Mutating a nanobody against a Poribacteria guanylate cyclase domain-containing protein

The target is a guanylate cyclase domain-containing protein from Poribacteria bacterium, possibly a single domain of it.

Target sequence: MKVILLSIDVHKFNLFAQQQSNSETKNFLIGYYKNIKNELPNDTWSVVKTIGDCVLLKCEAVLTPEQELVIKDLYWRISKKYTVAFNYRECEIELAAISIASYYCNDVFGKDVCNLFLKDENTFSLG

Starting nanobody, numbered sequentially along the chain like the target: QVQLQESGGGSVQAGGSLRLSCVASGSTYPIAITDWYRQAPGKQRELVAGILSNGFTGYGDFVKGRFTISRDNAKNTVYLQMDSLKPEDTAVYYCAAELQLGVIVSPPYWGHGTQVTVSS

Folding the sequences together gives this model.
Amino acid sequence: MKVILLSIDVHKFNLFAQQQSNSETKNFLIGYYKNIKNELPNDTWSVVKTIGDCVLLKCEAVLTPEQELVIKDLYWRISKKYTVAFNYRECEIELAAISIASYYCNDVFGKDVCNLFLKDENTFSLG
Amino acid sequence: QVQLQESGGGSVQAGGSLRLSCVASGSTYPIAITDWYRQAPGKQRELVAGILSNGFTGYGDFVKGRFTISRDNAKNTVYLQMDSLKPEDTAVYYCAAELQLGVIVSPPYWGHGTQVTVSS
């Protein structure tokens, strides 16, 4: 299926985490995840997964100038509270719910997803 | 800590233009965002526009292309160009700065405000 993938990362998160307790880092991440979830533009956007400070979102739409305005508005809203970088790309994906031992996770896969994470392109960044 | 000085407010006829200026000084943290907010009597303060240190801009929904925020780094000044002004734009306009505090951005530090009055 064709979607927009958007990764959101916190600037200097590793430095912050090294200077905080694990409980303080957890509380930061919970607040951060909640703020991103609350700012989602509509129900076509959803959280795929998180990896620490990296939040991966998908939108079931083609990448149009109108959708880029939506992404820019989201960047603005999140940037009012967090120093973040956004990376996004239109991707062909397969969705999976994966069980590994007693651990359950959701993920996306496909060569376009790899290109999102292999390219060193930050569309919107304060750092 | 950070001090913000607005200027450029005043009275203008509908359809006219004004340019607001905001000069920031005295900050010990990098400024992440400079904003313009406005507040009309009896209404909540609302975001007009903002500019991030990387040059990215955002606008309140009501702006609809009539206002433009910009930054002159040499003068450490942020501008709000307001065109096609309407009586509904009458308000006190506030400059605000949000500071980069590492992984978070501070709440806004506020300027004193400048009055904009648009007559029909």

All structures and outcomes described here come from computation, and none has been measured in an experiment.

What happens when D35, in the binder's CDR1, becomes lysine? D35K is expected to hurt badly. The aspartate forms a salt bridge with the target's K80, whereas the variant has no reliable bound structure. A likely reason is that an attraction has been replaced by two positive charges facing each other. The starting design remains the parent, the best design so far, on which the next mutation is made.

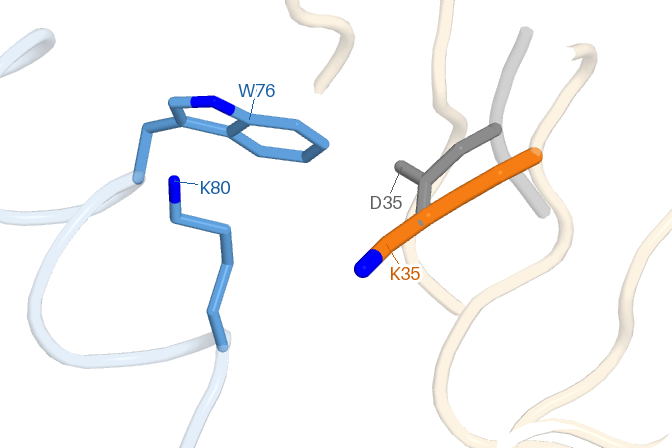
D35K near the target's W76 and K80, with the old side chain in gray, the new one in orange and target residues in blue. Here and below, any dashes link polar atoms that lie close in one sampled model; the text follows the consensus of the predictions, so the two can differ.

How does the design respond to S106D in CDR3? This mutation is expected to hurt severely and is dropped. The serine only grazes the target's K80, and with aspartate the nanobody can no longer be placed with confidence. An acid near a lysine might seem attractive, and so faint an original contact does not explain the loss.

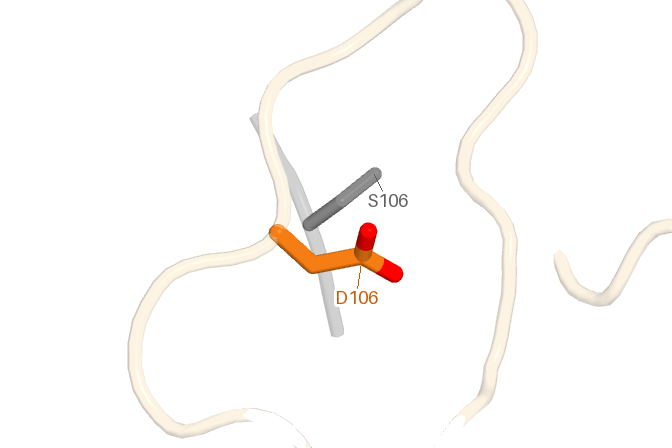
S106D, with the variant laid onto the earlier design's pose and no target residue near enough to draw.

What does L52F do in CDR2? It is expected to make little difference. The leucine rests against the target's Y75, W76 and L126. Phenylalanine keeps the aromatic partners and exchanges L126 for S79, so the larger side chain seems to shift the packing without improving it. The parent keeps L52.

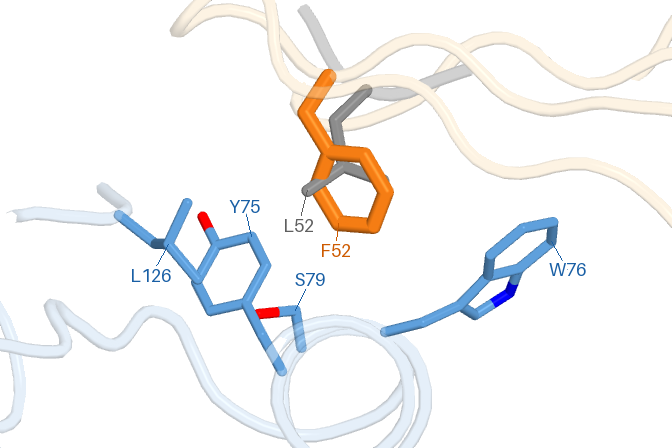
L52F beside the target's Y75, W76, S79 and L126.

And what of N54L, in the same loop? Here the change is expected to hurt a great deal. The asparagine hydrogen-bonds to the target's Y75 and to the backbone of S125, while lying against S125 and L126. No dependable complex emerges with leucine. Although similar in size, its side chain cannot form hydrogen bonds, which suggests that this spot needs a polar group. N54 stays.

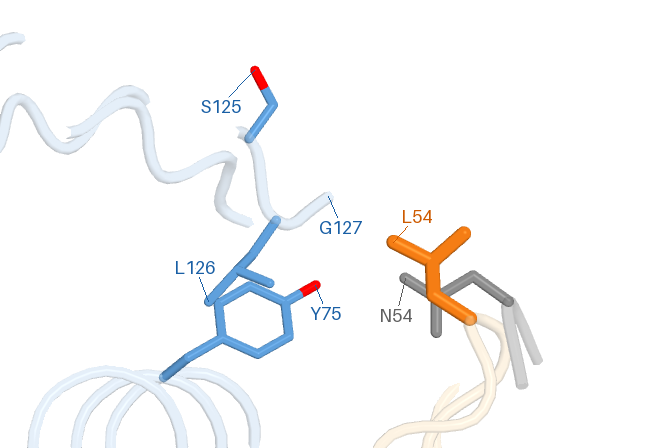
N54L with the target's Y75, S125, L126 and G127.

What follows from D35E in CDR1? The mutation is expected to help. Like aspartate, glutamate forms a salt bridge with the target's K80, and it also packs against W76. Its extra methylene group probably provides the reach to meet the indole ring while preserving the charge pair. The D35E variant becomes the parent.

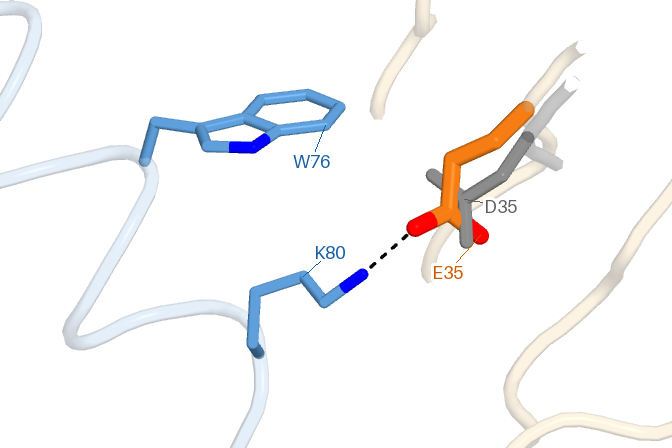
D35E next to the target's W76 and K80.

How does G58K in CDR2 fare? It is expected to help, and it is carried forward with E35. The glycine has no lasting contact with the target. Lysine makes a salt bridge to the target's D73 and lies against W76, a plausible fit for a hydrocarbon stalk with a charged tip.

Other contacts shift too. The binder's L52 and N54 pick up the target's L126, and N54 bonds to the S125 backbone. Meanwhile the binder's E35 and L47 leave W76, and its Y37 loses a hydrogen bond to the target's K80.

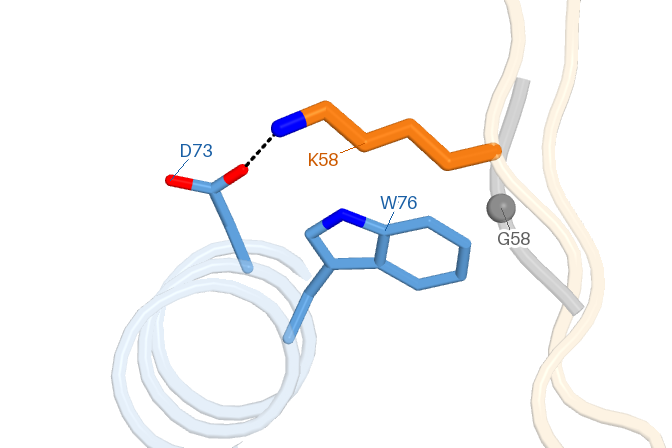
G58K with the target's D73 and W76.

What comes of the CDR2 pair I51W/T57A? Together they are expected to leave the design about where it was. Isoleucine and tryptophan at 51 both just brush the target's W76. The threonine lightly touches the target's K72 and W76, and alanine makes no persistent contact. Both positions seem peripheral, though neither is tested alone. The surrounding contacts that shifted with G58K switch back, apparently at little cost. Neither mutation is kept.

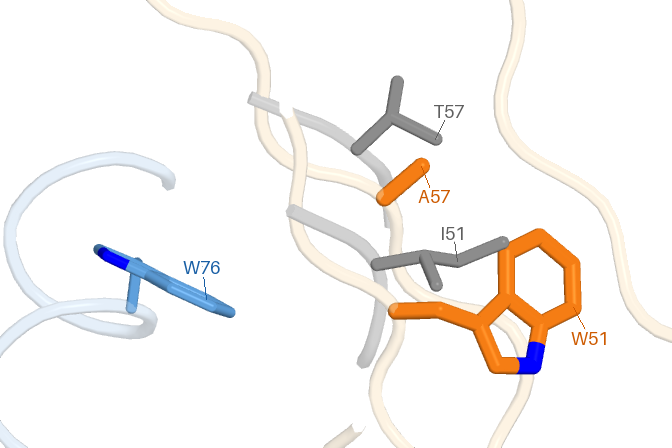
I51W/T57A near the target's W76.

What is the effect of K58W/I104Q, which spans CDR2 and CDR3? The combination is expected to hurt heavily and is discarded. In the parent, K58 pairs with the target's D73 and packs against W76, while I104 leans on the target's Y82. The variant yields no trustworthy binding arrangement. Tryptophan cannot make the salt bridge, and glutamine is a more polar partner for an aromatic ring. Either change or both could be responsible, and this trial cannot separate them.

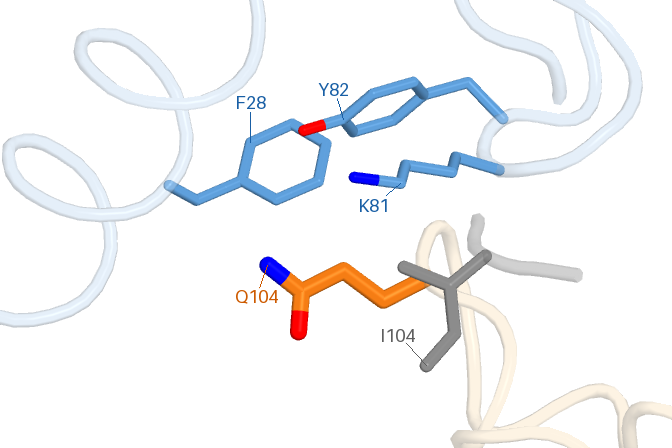
I104Q, from the K58W/I104Q pair, with the target's F28, K81 and Y82.

Where does A32K in CDR1 lead? No real change is expected. Alanine skims the target's L126 and lysine skims T83, so the new charge finds no salt-bridge partner. Nearby contacts rearrange just as they do with I51W/T57A, again with little apparent consequence. The parent retains A32.

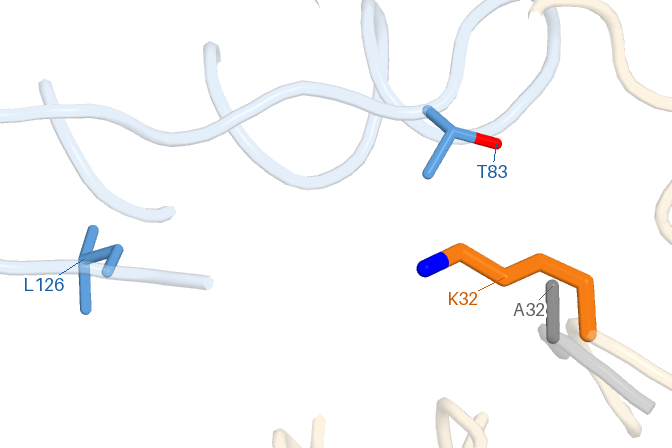
A32K with the target's T83 and L126.

How does serine compare with asparagine at the binder's position 54? N54S is expected to be roughly neutral. In this parent the asparagine bonds to the backbone of the target's S125 and packs against S125 and L126. Serine gives up those contacts and hydrogen-bonds to the target's Y75 instead. Set beside N54L, this suggests that a small side chain able to hydrogen-bond matters more than which partner it takes. N54 is retained.

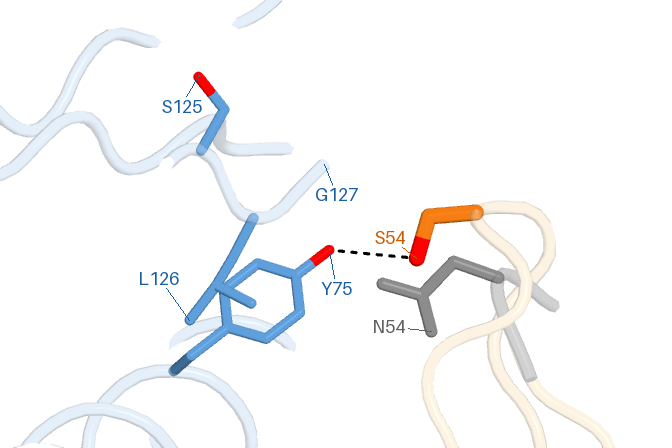
N54S among the target's Y75, S125, L126 and G127.

What happens with G102T in CDR3? It is expected to hurt, so glycine stays. Both residues make a backbone hydrogen bond to the target's T83, and the binder's V103 even gains one to T83 in the variant. The contacts therefore do not account for the decline. One possibility is that the loop needs a backbone shape that glycine adopts more easily than a branched residue does.

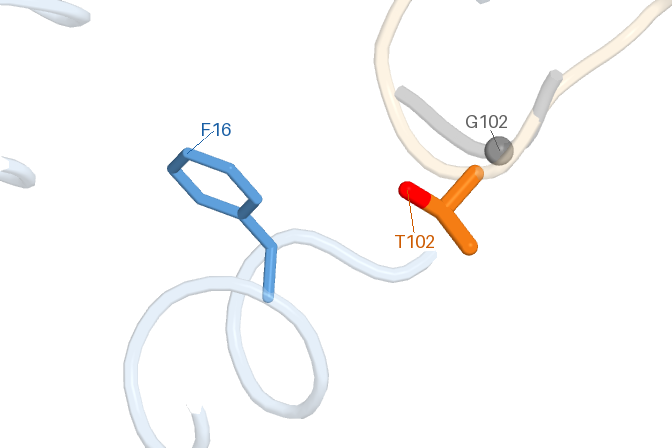
G102T near the target's F16.

What about I33L in CDR1? The swap is expected to have little effect. Isoleucine packs against the target's W76 and K80, while leucine keeps only W76, and the binder's Q100 also slips off the target's T83. Either aliphatic shape seems adequate for covering the tryptophan. The parent continues with I33.

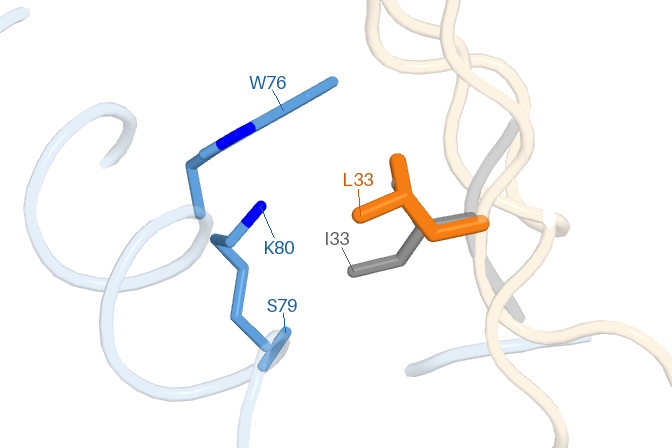
I33L beside the target's W76, S79 and K80.

How does T34Y/E98R, in CDR1 and CDR3, turn out? The pair is expected to help and becomes the new parent. Neither threonine nor tyrosine at 34 holds a contact with the target. E98 forms a salt bridge with the target's K80, whereas R98 packs against that lysine and brings a like charge close to it. The binder's E35 loses its own salt bridge to K80 as well.

Elsewhere, the binder's E35 and L47 regain the target's W76, N54 switches its hydrogen bond from the S125 backbone to Y75, and L52 leaves L126. Better packing may outweigh the poorer charge pairing, or Y34 may act within the nanobody. The contacts give no clear explanation, however, and neither mutation can be credited alone.

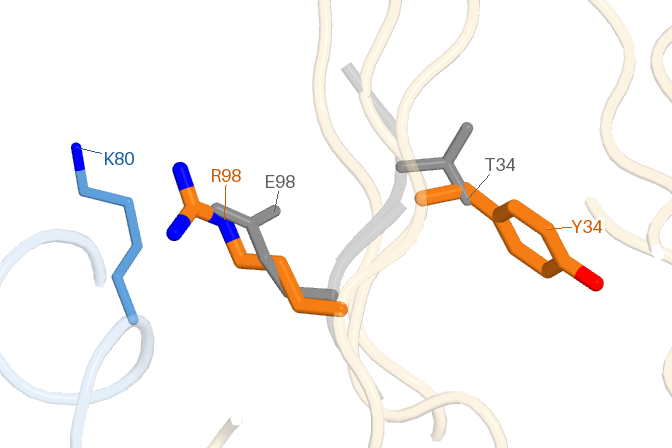
T34Y/E98R with the target's K80.

What does I104M do in CDR3? It is expected to leave things much the same. Isoleucine and methionine both pack against the target's F28 and Y82, suggesting that this aromatic patch accepts either a branched or a flexible hydrophobic chain. A new hydrogen bond from the binder's Q100 to the target's T83 brings no evident benefit. I104 remains.

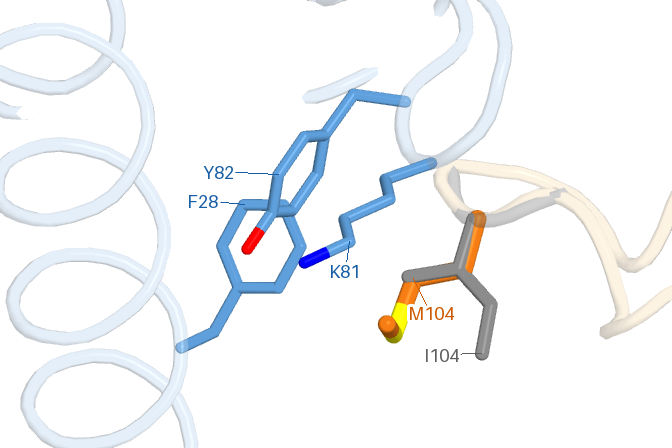
I104M with the target's F28, K81 and Y82.

How does L52F behave in the present parent? This time it is expected to hurt. Leucine packs against the target's Y75 and W76, and phenylalanine adds S79. The binder's Q100 gains a hydrogen bond to the target's T83, but its V105 loses contact with Y82. The ring may nudge the nanobody enough to loosen CDR3, in a way the starting design could absorb. L52 is kept, and the comparison shows that a mutation's effect can depend on the rest of the sequence.

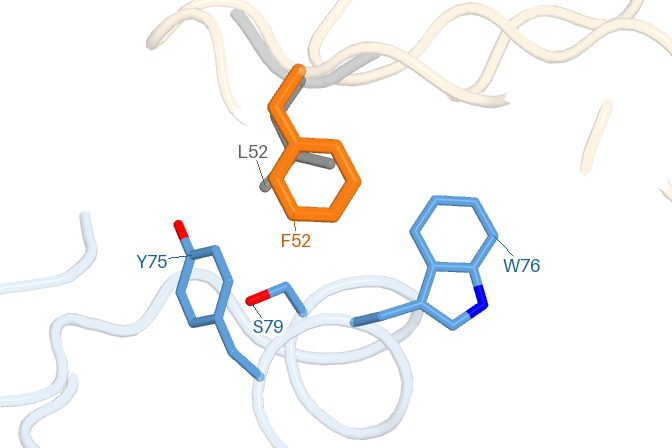
L52F against the target's Y75, W76 and S79.

What results from G102D in CDR3? The mutation is expected to hurt and is not adopted. Glycine's backbone hydrogen bond to the target's T83 disappears, and aspartate only brushes F16 and T83. Since threonine keeps that bond and also does worse than glycine, the shared cause may be that this part of the loop has little room or conformational freedom for a side chain.

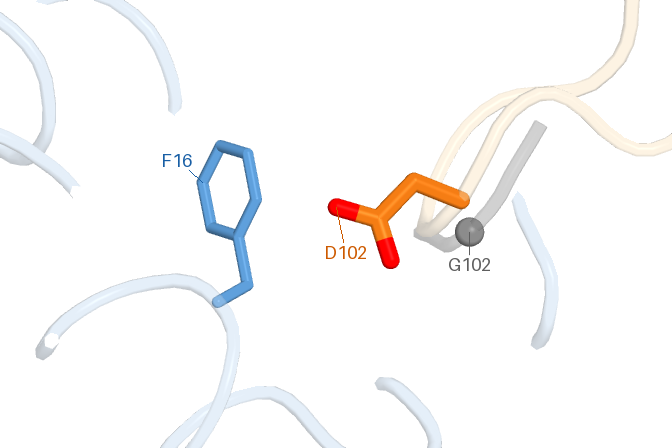
G102D near the target's F16.

The best design overall carries T34Y/D35E/G58K/E98R and is predicted to be far better than the starting nanobody, with a confidently modelled interface.

Its sequence is: QVQLQESGGGSVQAGGSLRLSCVASGSTYPIAIYEWYRQAPGKQRELVAGILSNGFTKYGDFVKGRFTISRDNAKNTVYLQMDSLKPEDTAVYYCAARLQLGVIVSPPYWGHGTQVTVSS

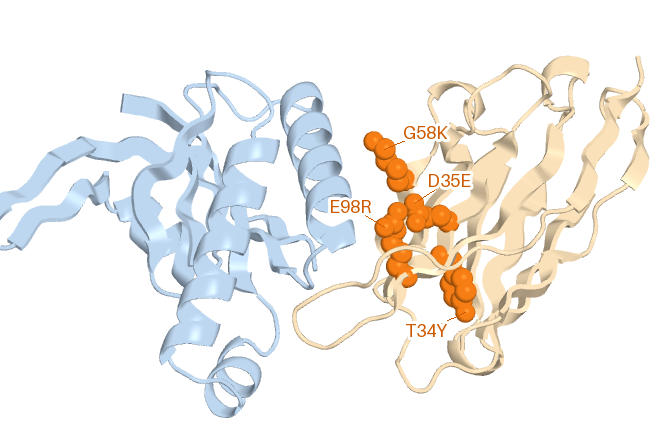
The whole final complex, with the target in pale blue, the binder in pale orange and side chains that differ from the start as orange spheres.

On this target, the predictions favor close packing around the helix that carries Y75 and W76. The binder's I33, E35, L47, L52, F56 and K58 all meet W76, with L52 and F56 also covering Y75. Isoleucine or leucine serves at 33, and leucine is the safer choice at 52. Around this patch, the preferred residues are glutamate at 35, lysine at 58 to pair with the target's D73, and a small hydrogen-bonding residue such as asparagine or serine at 54. Salt bridges to the target's K80 appear dispensable in the final design, where R98, introduced together with Y34, packs against it.

In CDR3, the predictions favor glycine at 102 followed by hydrophobic residues. The binder's V103 meets the target's V10, F16 and F28, isoleucine or methionine at 104 covers F28 and Y82, and V105 lies against K80, K81 and Y82. Backbone hydrogen bonds from positions 102, 103 and 105 to the target's T83 and K81 secure this stretch in the model.

The predictions argue against lysine at the binder's position 35, leucine at 54, threonine or aspartate at 102, aspartate at 106 and the K58W/I104Q combination. They show no gain from the mutations tried at the lightly touching positions 32, 51 and 57.